The target is a DUF1653 domain-containing protein from a Patescibacteria bacterium.

Target sequence: MCMSGPDELKTHAMYDHYKGGKYMVLVVGHESTNVRTPGRVVVYVSLKYAQVKCRDYDEFVEMVKWPDGKMAPRFKLVEK

Starting antibody Fv, with heavy (HC) and light (LC) chains each numbered sequentially: VH: EVQLVESGGGLVQPGGSLKLSCAASGFSISDFYIHWVRQASGKGLEWVGRILNKANNYATAYAASMRGRLTISRDDSKNTAFLQMNSLKSDDTAMYYCVITSELAIGQWGQGTLVTVSS VL: DIVMTQSPLSLSVTPGEPASISCRSSQSLLNFLGANLLEWYLQKPGQSPQPLIYLASFRFSGVPDRFSGSGSGTDFTLKIIRVEAEDAGTYYCMQNRQAPDTFGQGTRLEIK

In silico complex, binder last:
């Protein structure tokens, strides 16, 4: 059963970064800084150092080359 | 190819000083945290201290046994970190490793540089 | 300082058999996000340490899947399903929950 689209980021879920490390998405917000391009912003945190970070949504989900040579999103959801 | 190379070790008298270097090649250290870990011959690993990156104001921390005798620094433009050791004692004799870490779960260690403190 | 205690300090294992190493911390290694700030390292004879496990249970890139980490809070375990000759060396747990970072005293694994 799925109540939302499969391409939405899952808050409070763990993600793998393509260069390694574990992160948790906290919230997806909107850019409101006047001089920056409007759009969605991902607020997330590193599990190792508990540092909260922000990144443009499009960059967060961007397809990149993983160490195995395959293209996949910069951050992959860790399924349980 | 990614490499960390420590240098500056050697034989020194008790009470002396040494400055160790950790030079990185094949990547930039700018986003990494730099640790120093030592190991006396036949013994376990002992964390000595670390320095964070620019985003974290280069904050340092040191093991209590070394506090007051050590200064860790870095020069990101030279891709190098340093460990200044003063007032050396015979029980500071060990292999000294530099270690890079970041939020990216990287645990790269250098090959080490030997410090011998002997009269 | 957080004290890390490993057991056993020495272990001799027949190739193909399992090995298990325990690590206990004097304080909880959980951070407020529910992550256990515990790592495992292997130092092969004559080499610098190499990373195995981070956040108690996740393998570093390139680490064989015969290595697994488990545990939470103060009690942690490293398991090797089927030991190979190349696994010989000294295994260390390390906490990075609070400075100073501290290591266990090490467990020497020998292959019979």
């Amino acid at each position: 059963m799925c109540m939302s689209g499969p391409d939405e980021l899952k808050t409070h879920a763990m993600y793998d970064h393509y260069k390694g490390g574990k992160y948790m998405v906290l919230v997806v917000g909107h850019e409101s800084t006047n001089v920056r391009t409007p759009g969605r912003v991902v607020v997330y945190v590193s599990l190792k150092y508990a540092q909260v970070k922000c990144r443009d949504y499009d960059e967060f989900v961007e397809m990149v080359k993983w160490p195995d040579g395959k293209m996949a999103p910069r951050f992959k959801l860790v399924e349980k | 190819e990614v490499q960390l190379v420590e240098s500056g070790g050697g034989l020194v008298q008790p009470g002396g000083s040494l400055k160790l270097s950790c030079a990185a090649s094949g990547f930039s250290i700018s986003d990494f945290y730099i640790h120093w870990v030592r190991q006396a011959s036949g013994k376990g690993l002992e964390w000595v201290g670390r320095i964070l990156n620019k985003a974290n104001n280069y904050a340092t921390a040191y093991a209590a046994s070394m506090r007051g005798r050590l200064t860790i620094s870095r020069d990101d433009s030279k891709n190098t970190a340093f460990l200044q050791m003063n007032s050396l004692k015979s029980d500071d004799t060990a292999m000294y490793y530099c270690v890079i870490t970041s939020e990216l779960a990287i645990g790269q260690w250098g090959q080490g540089t030997l410090v011998t403190v002997s009269s | 300082d957080i004290v890390m205690t490993q057991s056993p300090l020495s272990l001799s294992v027949t190739p193909g058999e399992p090995a298990s190493i325990s690590c206990r911390s004097s304080q909880s290694l959980l951070n407020f996000l529910g992550a256990n700030l515990l790592e495992w390292y292997l130092q092969k004879p004559g080499q610098s340490p190499q990373p195995l496990i981070y956040l108690a249970s996740f393998r570093f890139s390139g680490v064989p899947d015969r290595f697994s980490g488990s545990g939470s809070g103060t009690d942690f375990t490293l398991k090797i399903i089927r030991v190979e000759a190349e696994d010989a060396g000294t295994y260390y747990c390390m906490q990075n929950r609070q400075a100073p970072d501290t290591f266990g005293q090490g467990t020497r694994l020998e292959i019979k």

All structures and outcomes here come from computation, not from measurement.

## Round 1: HC Y33N

HC Y33N is predicted to be harmless. In CDR-H1, Tyr33 rests against target Tyr49 and hydrogen-bonds to target Gln51, while the shorter Asn only grazes Tyr49. Those contacts appear dispensable here, but nothing is gained, and the starting design remains the parent.

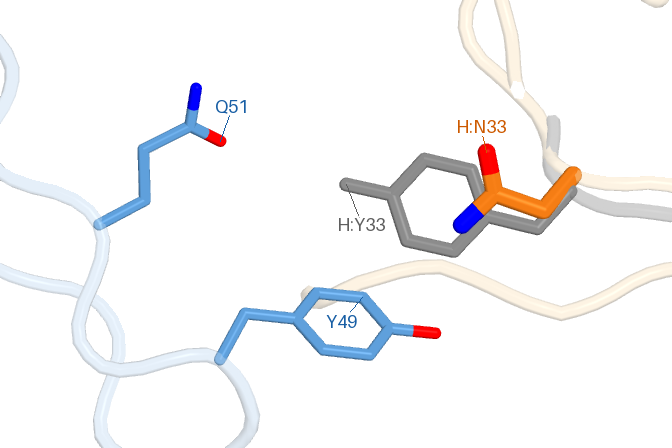
HC Y33N near target Tyr49 and Gln51, with the old side chain gray, the new one orange and target residues blue. Here and below, any dashes link polar atoms that lie close in one sampled model; the text follows the consensus of the predictions, so the two can differ.

## Round 2: HC L104F and LC N96Y

With HC L104F and LC N96Y, predicted binding is stronger. In CDR-H3, Phe104 keeps the leucine's contacts with target His17 and Lys19, adds Gly20 and Tyr23, and forms a backbone hydrogen bond with Gly21. In CDR-L3, Asn96 hardly reaches target Lys48, whereas Tyr96 lies against Lys48 and Tyr49 and hydrogen-bonds to the Lys48 backbone. Either larger side chain could account for the gain, which comes despite lost CDR-L1 contacts. Both are kept.

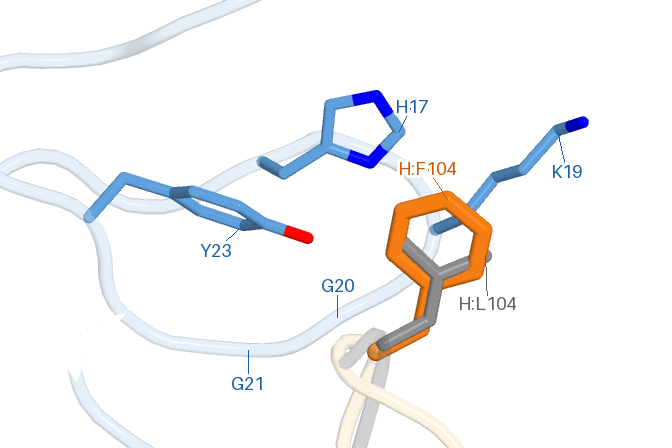
HC L104F with target His17, Lys19, Gly20, Gly21 and Tyr23.

## Round 3: LC L55R

LC L55R is predicted to impair binding severely. Leu55 of CDR-L2 sits against target Lys22 and Leu47, and with Arg the complex cannot be modelled reliably. A long, positive side chain probably suits this lysine-flanked spot poorly. Leucine stays.

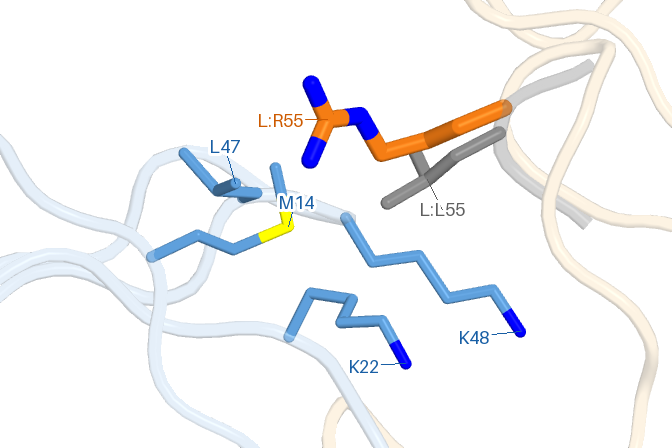
LC L55R laid onto the parent's pose, with target Met14, Lys22, Leu47 and Lys48.

## Round 4: HC Y33W and F104E

Predicted affinity increases with HC Y33W and F104E. Trp33 still meets target Tyr49 but gives up the hydrogen bond to Gln51. Glu104 retains the contact with target Lys19 and the backbone bond to Gly21, losing His17, Gly20 and Tyr23. An acid near Lys19 may be favorable, though the two effects cannot be separated. This variant becomes the parent.

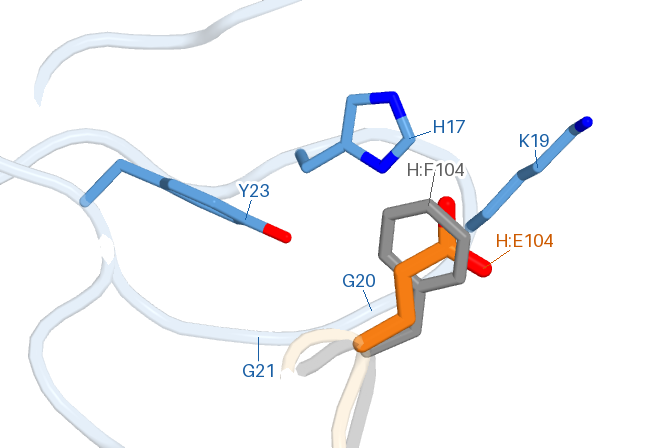
HC F104E with target His17, Lys19, Gly20, Gly21 and Tyr23.

## Round 5: HC E104Q and LC D101N

The variant with HC E104Q and LC D101N is expected to be a weaker binder. Gln104 touches target Lys19 and Gly20 but lacks the Gly21 bond, and LC position 101 has no lasting target contact either way. Hydrogen bonds from HC Glu103 to target Ser46 and from LC Tyr96 to target Lys48 also disappear. Both substitutions remove negative charge, plausibly a cost against this lysine-rich site. Neither is kept.

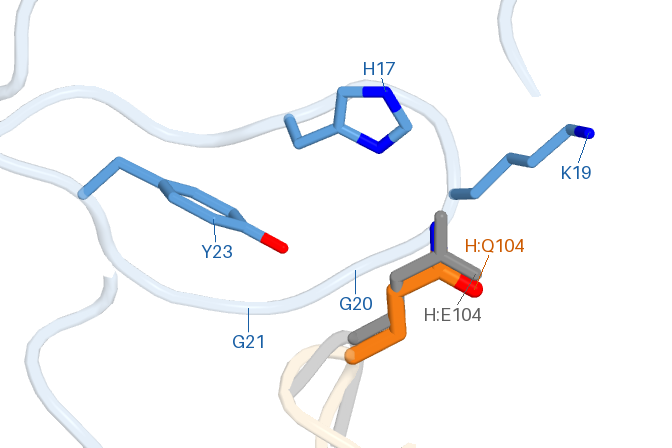
HC E104Q with target His17, Lys19, Gly20, Gly21 and Tyr23.

## Round 6: LC E39K and L55F

Together, LC E39K and L55F are predicted to be very harmful. In the parent, Glu39 of CDR-L1 forms a salt bridge with target Lys48, and Leu55 contacts Lys22, Leu47 and Lys48. The variant has no dependable bound structure. Charge reversal, crowding by the ring, or both may be responsible, and the pair is dropped.

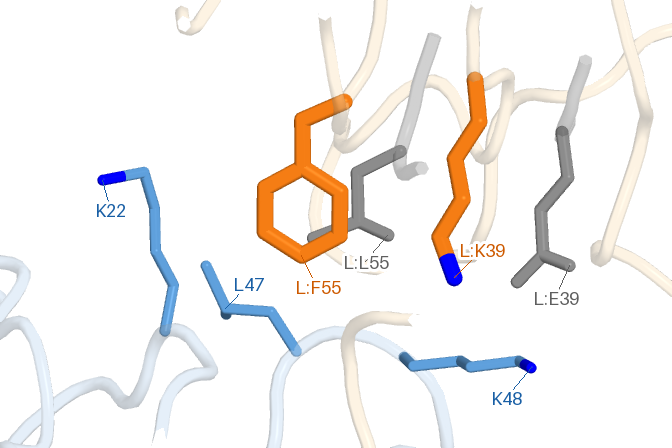
LC L55F and E39K with target Lys22, Leu47 and Lys48.

## Round 7: HC E103D

HC E103D is predicted to improve binding. Like Glu, Asp in this CDR-H3 position forms a salt bridge with target Lys53 and a hydrogen bond with Ser46. It adds hydrogen bonds to the target's Tyr49 backbone and, through its own backbone, to Tyr23. The shorter acid seems to fit this polar site better, although HC Ser102 and Glu104 lose their backbone bonds to the target. Asp103 is carried forward.

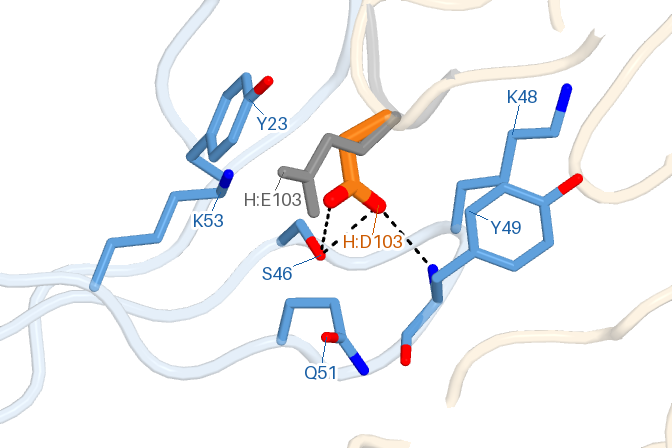
HC E103D with target Tyr23, Ser46, Lys48, Tyr49, Gln51 and Lys53.

## Round 8: HC D103Q

Predicted affinity decreases sharply with HC D103Q, and the binder can no longer be placed with confidence. Gln is about as long as the tolerated Glu but cannot form a salt bridge with target Lys53, so the missing charge is the likelier cause. Asp stays.

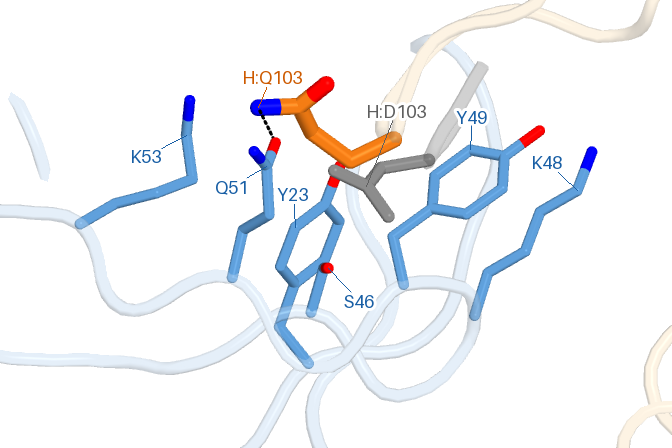
HC D103Q with target Tyr23, Ser46, Lys48, Tyr49, Gln51 and Lys53.

## Round 9: HC D103T and LC L55R

With HC D103T and LC L55R, predicted binding is far weaker, and the bound arrangement is uncertain. Thr removes the charge that pairs with target Lys53. However, Arg55 was already damaging alone in an earlier parent, so this says little about Thr itself. Both are discarded.

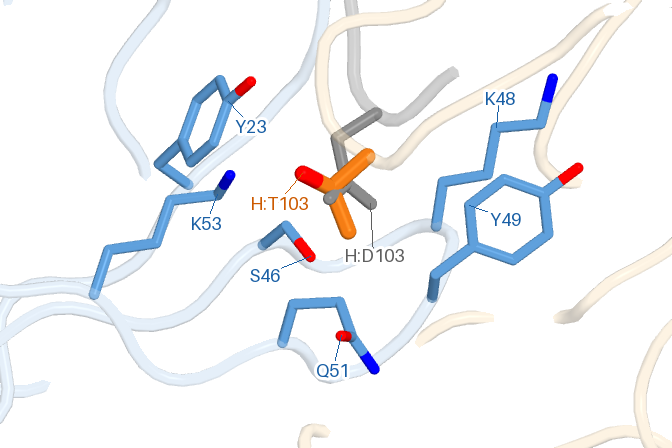
HC D103T laid onto the parent's pose, with target Tyr23, Ser46, Lys48, Tyr49, Gln51 and Lys53.

## Round 10: HC D103Q and LC E39Y

Combining HC D103Q with LC E39Y is predicted to impair binding greatly, leaving no trustworthy model of the complex. The acids that pair with target Lys53 and Lys48 are both gone. Gln103 alone gives a similar result, so the effect of Tyr39 is unknown. The parent is unchanged.

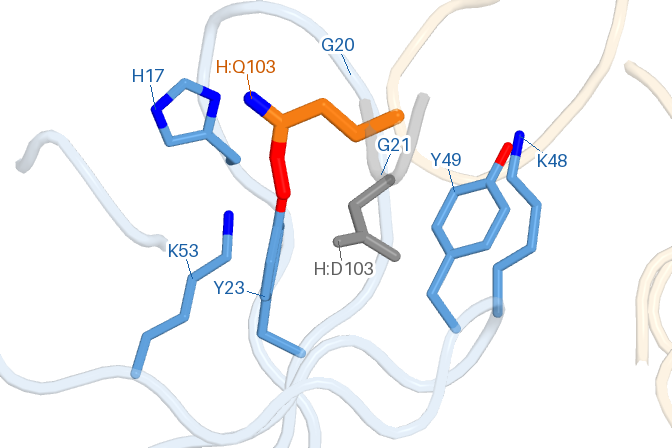
HC D103Q with target His17, Gly20, Gly21, Tyr23, Lys48, Tyr49 and Lys53.

## Round 11: HC G107D

HC G107D is predicted to be helpful. Gly107 in CDR-H3 makes no stable target contact, whereas Asp joins LC Glu39 in salt-bridging target Lys48. The backbone bonds from HC Ser102 to target Lys48 and from HC Glu104 to target Gly21 also return, suggesting that the added charge pair steadies the loop. Asp107 enters the parent.

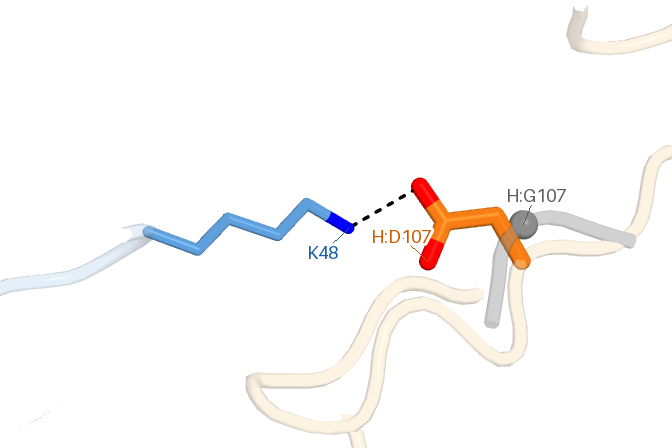
HC G107D with target Lys48.

## Round 12: LC L30V

LC L30V leaves predicted binding essentially unchanged. Neither side chain at this CDR-L1 position engages the target persistently, and a regained contact between LC Tyr54 and target Gly21 brings no evident benefit. Leucine is retained.

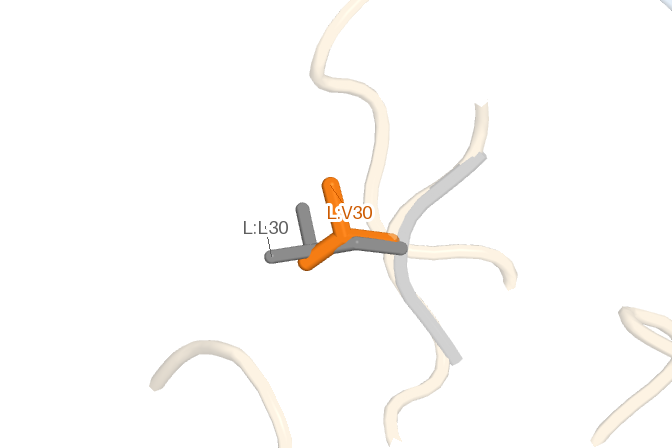
LC L30V, with no target residue close enough to draw.

## Round 13: LC L55W

LC L55W is expected to make a much weaker binder, with no reliable binding geometry. Trp is uncharged but much bulkier than Leu, which suggests limited room among target Lys22, Leu47 and Lys48. Size could also explain the Arg and Phe results. Leu55 stays.

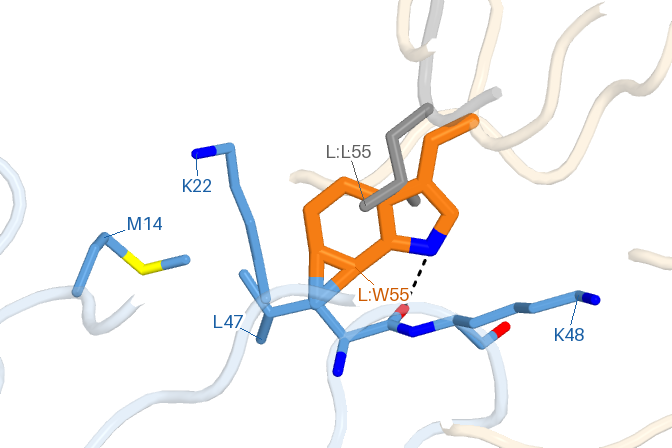
LC L55W with target Met14, Lys22, Leu47 and Lys48.

## Round 14: HC I106A and LC N31I

Predicted affinity decreases with HC I106A and LC N31I. Ala106 loses a marginal contact with target Lys19, and Ile31 brushes target Leu47 but no longer Ala50. Nearby, HC Asp103 loses its bond to the target's Tyr49 backbone and its Gln51 contact, and LC Phe32 leaves target Ala50. The effect may therefore be indirect, through loop positioning. Neither substitution is kept.

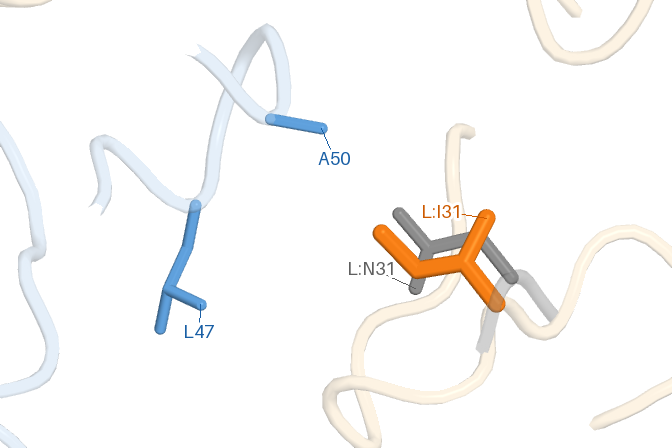
LC N31I with target Leu47 and Ala50.

## Round 15: LC E39R

LC E39R is predicted to be highly harmful, and the complex cannot be modelled with confidence. Arg replaces the salt bridge to target Lys48 with a likely repulsion, which HC Asp107 apparently cannot offset. Glu39 is retained.

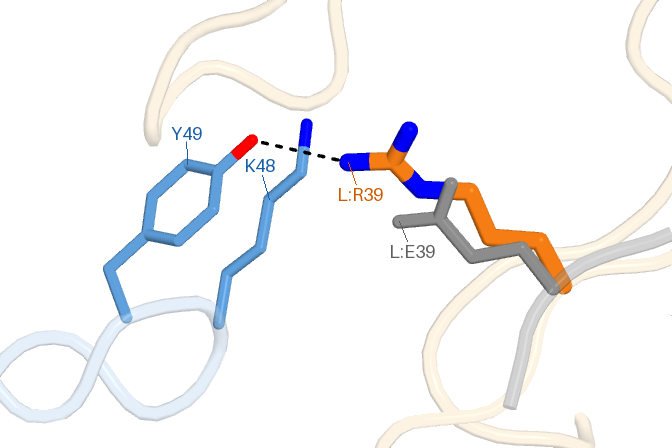
LC E39R with target Lys48 and Tyr49.

## Round 16: LC Y96S

Predicted binding is much weaker with LC Y96S. Ser is too short to keep the tyrosine's contacts with target Lys48 and Tyr49 or its bond to the Lys48 backbone. Restored CDR-L1 contacts with target Leu47 and Lys48 do not compensate. This supports a role for Tyr96 in round 2, and it stays.

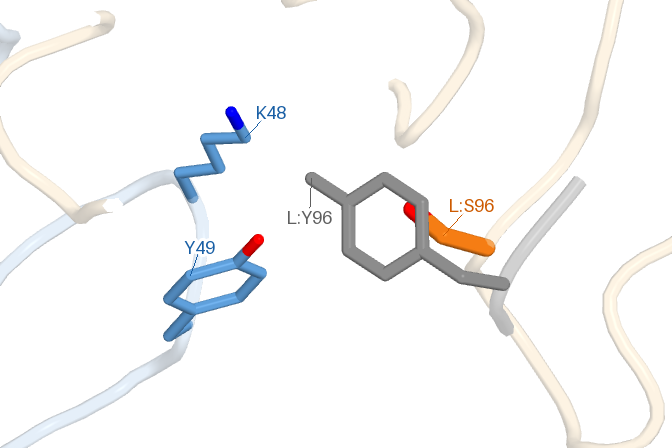
LC Y96S with target Lys48 and Tyr49.

## The resulting design

The best design comes from round 11 and carries HC Y33W, E103D, L104E and G107D with LC N96Y. Its predicted binding is far stronger than the starting design's, and its interface is modelled with moderate confidence.

Final sequence: VH: EVQLVESGGGLVQPGGSLKLSCAASGFSISDFWIHWVRQASGKGLEWVGRILNKANNYATAYAASMRGRLTISRDDSKNTAFLQMNSLKSDDTAMYYCVITSDEAIDQWGQGTLVTVSS VL: DIVMTQSPLSLSVTPGEPASISCRSSQSLLNFLGANLLEWYLQKPGQSPQPLIYLASFRFSGVPDRFSGSGSGTDFTLKIIRVEAEDAGTYYCMQYRQAPDTFGQGTRLEIK

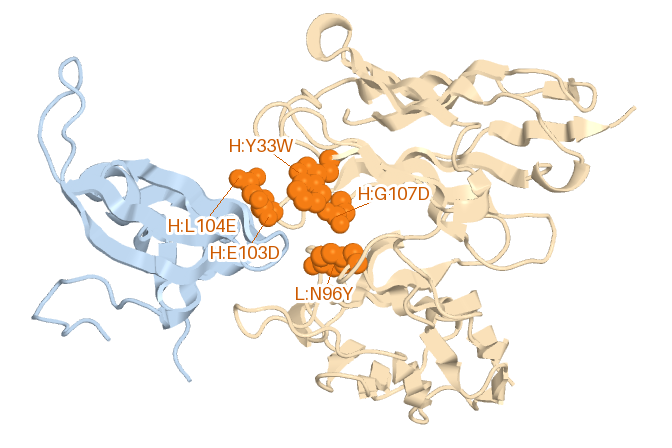
The final complex, with the target pale blue, the binder pale orange and side chains that differ from the start as orange spheres.

## What the target wants

The predictions favor acids facing the target's lysines: LC Glu39 and HC Asp107 for Lys48, and HC position 103 for Lys53, where Asp does better than Glu. HC Glu104 near target Lys19 fits this pattern, though it was never tested alone.

They also favor Tyr at LC 96, against target Lys48 and Tyr49, and a compact hydrophobic Leu at LC 55. LC Phe32, Leu33, Tyr54 and Phe58 supply further packing but were not varied. HC 33 and LC 30 appear more tolerant.

The changes predicted to cost most are neutralizing HC 103, placing a positive charge at LC 39, enlarging LC 55 and shrinking LC 96.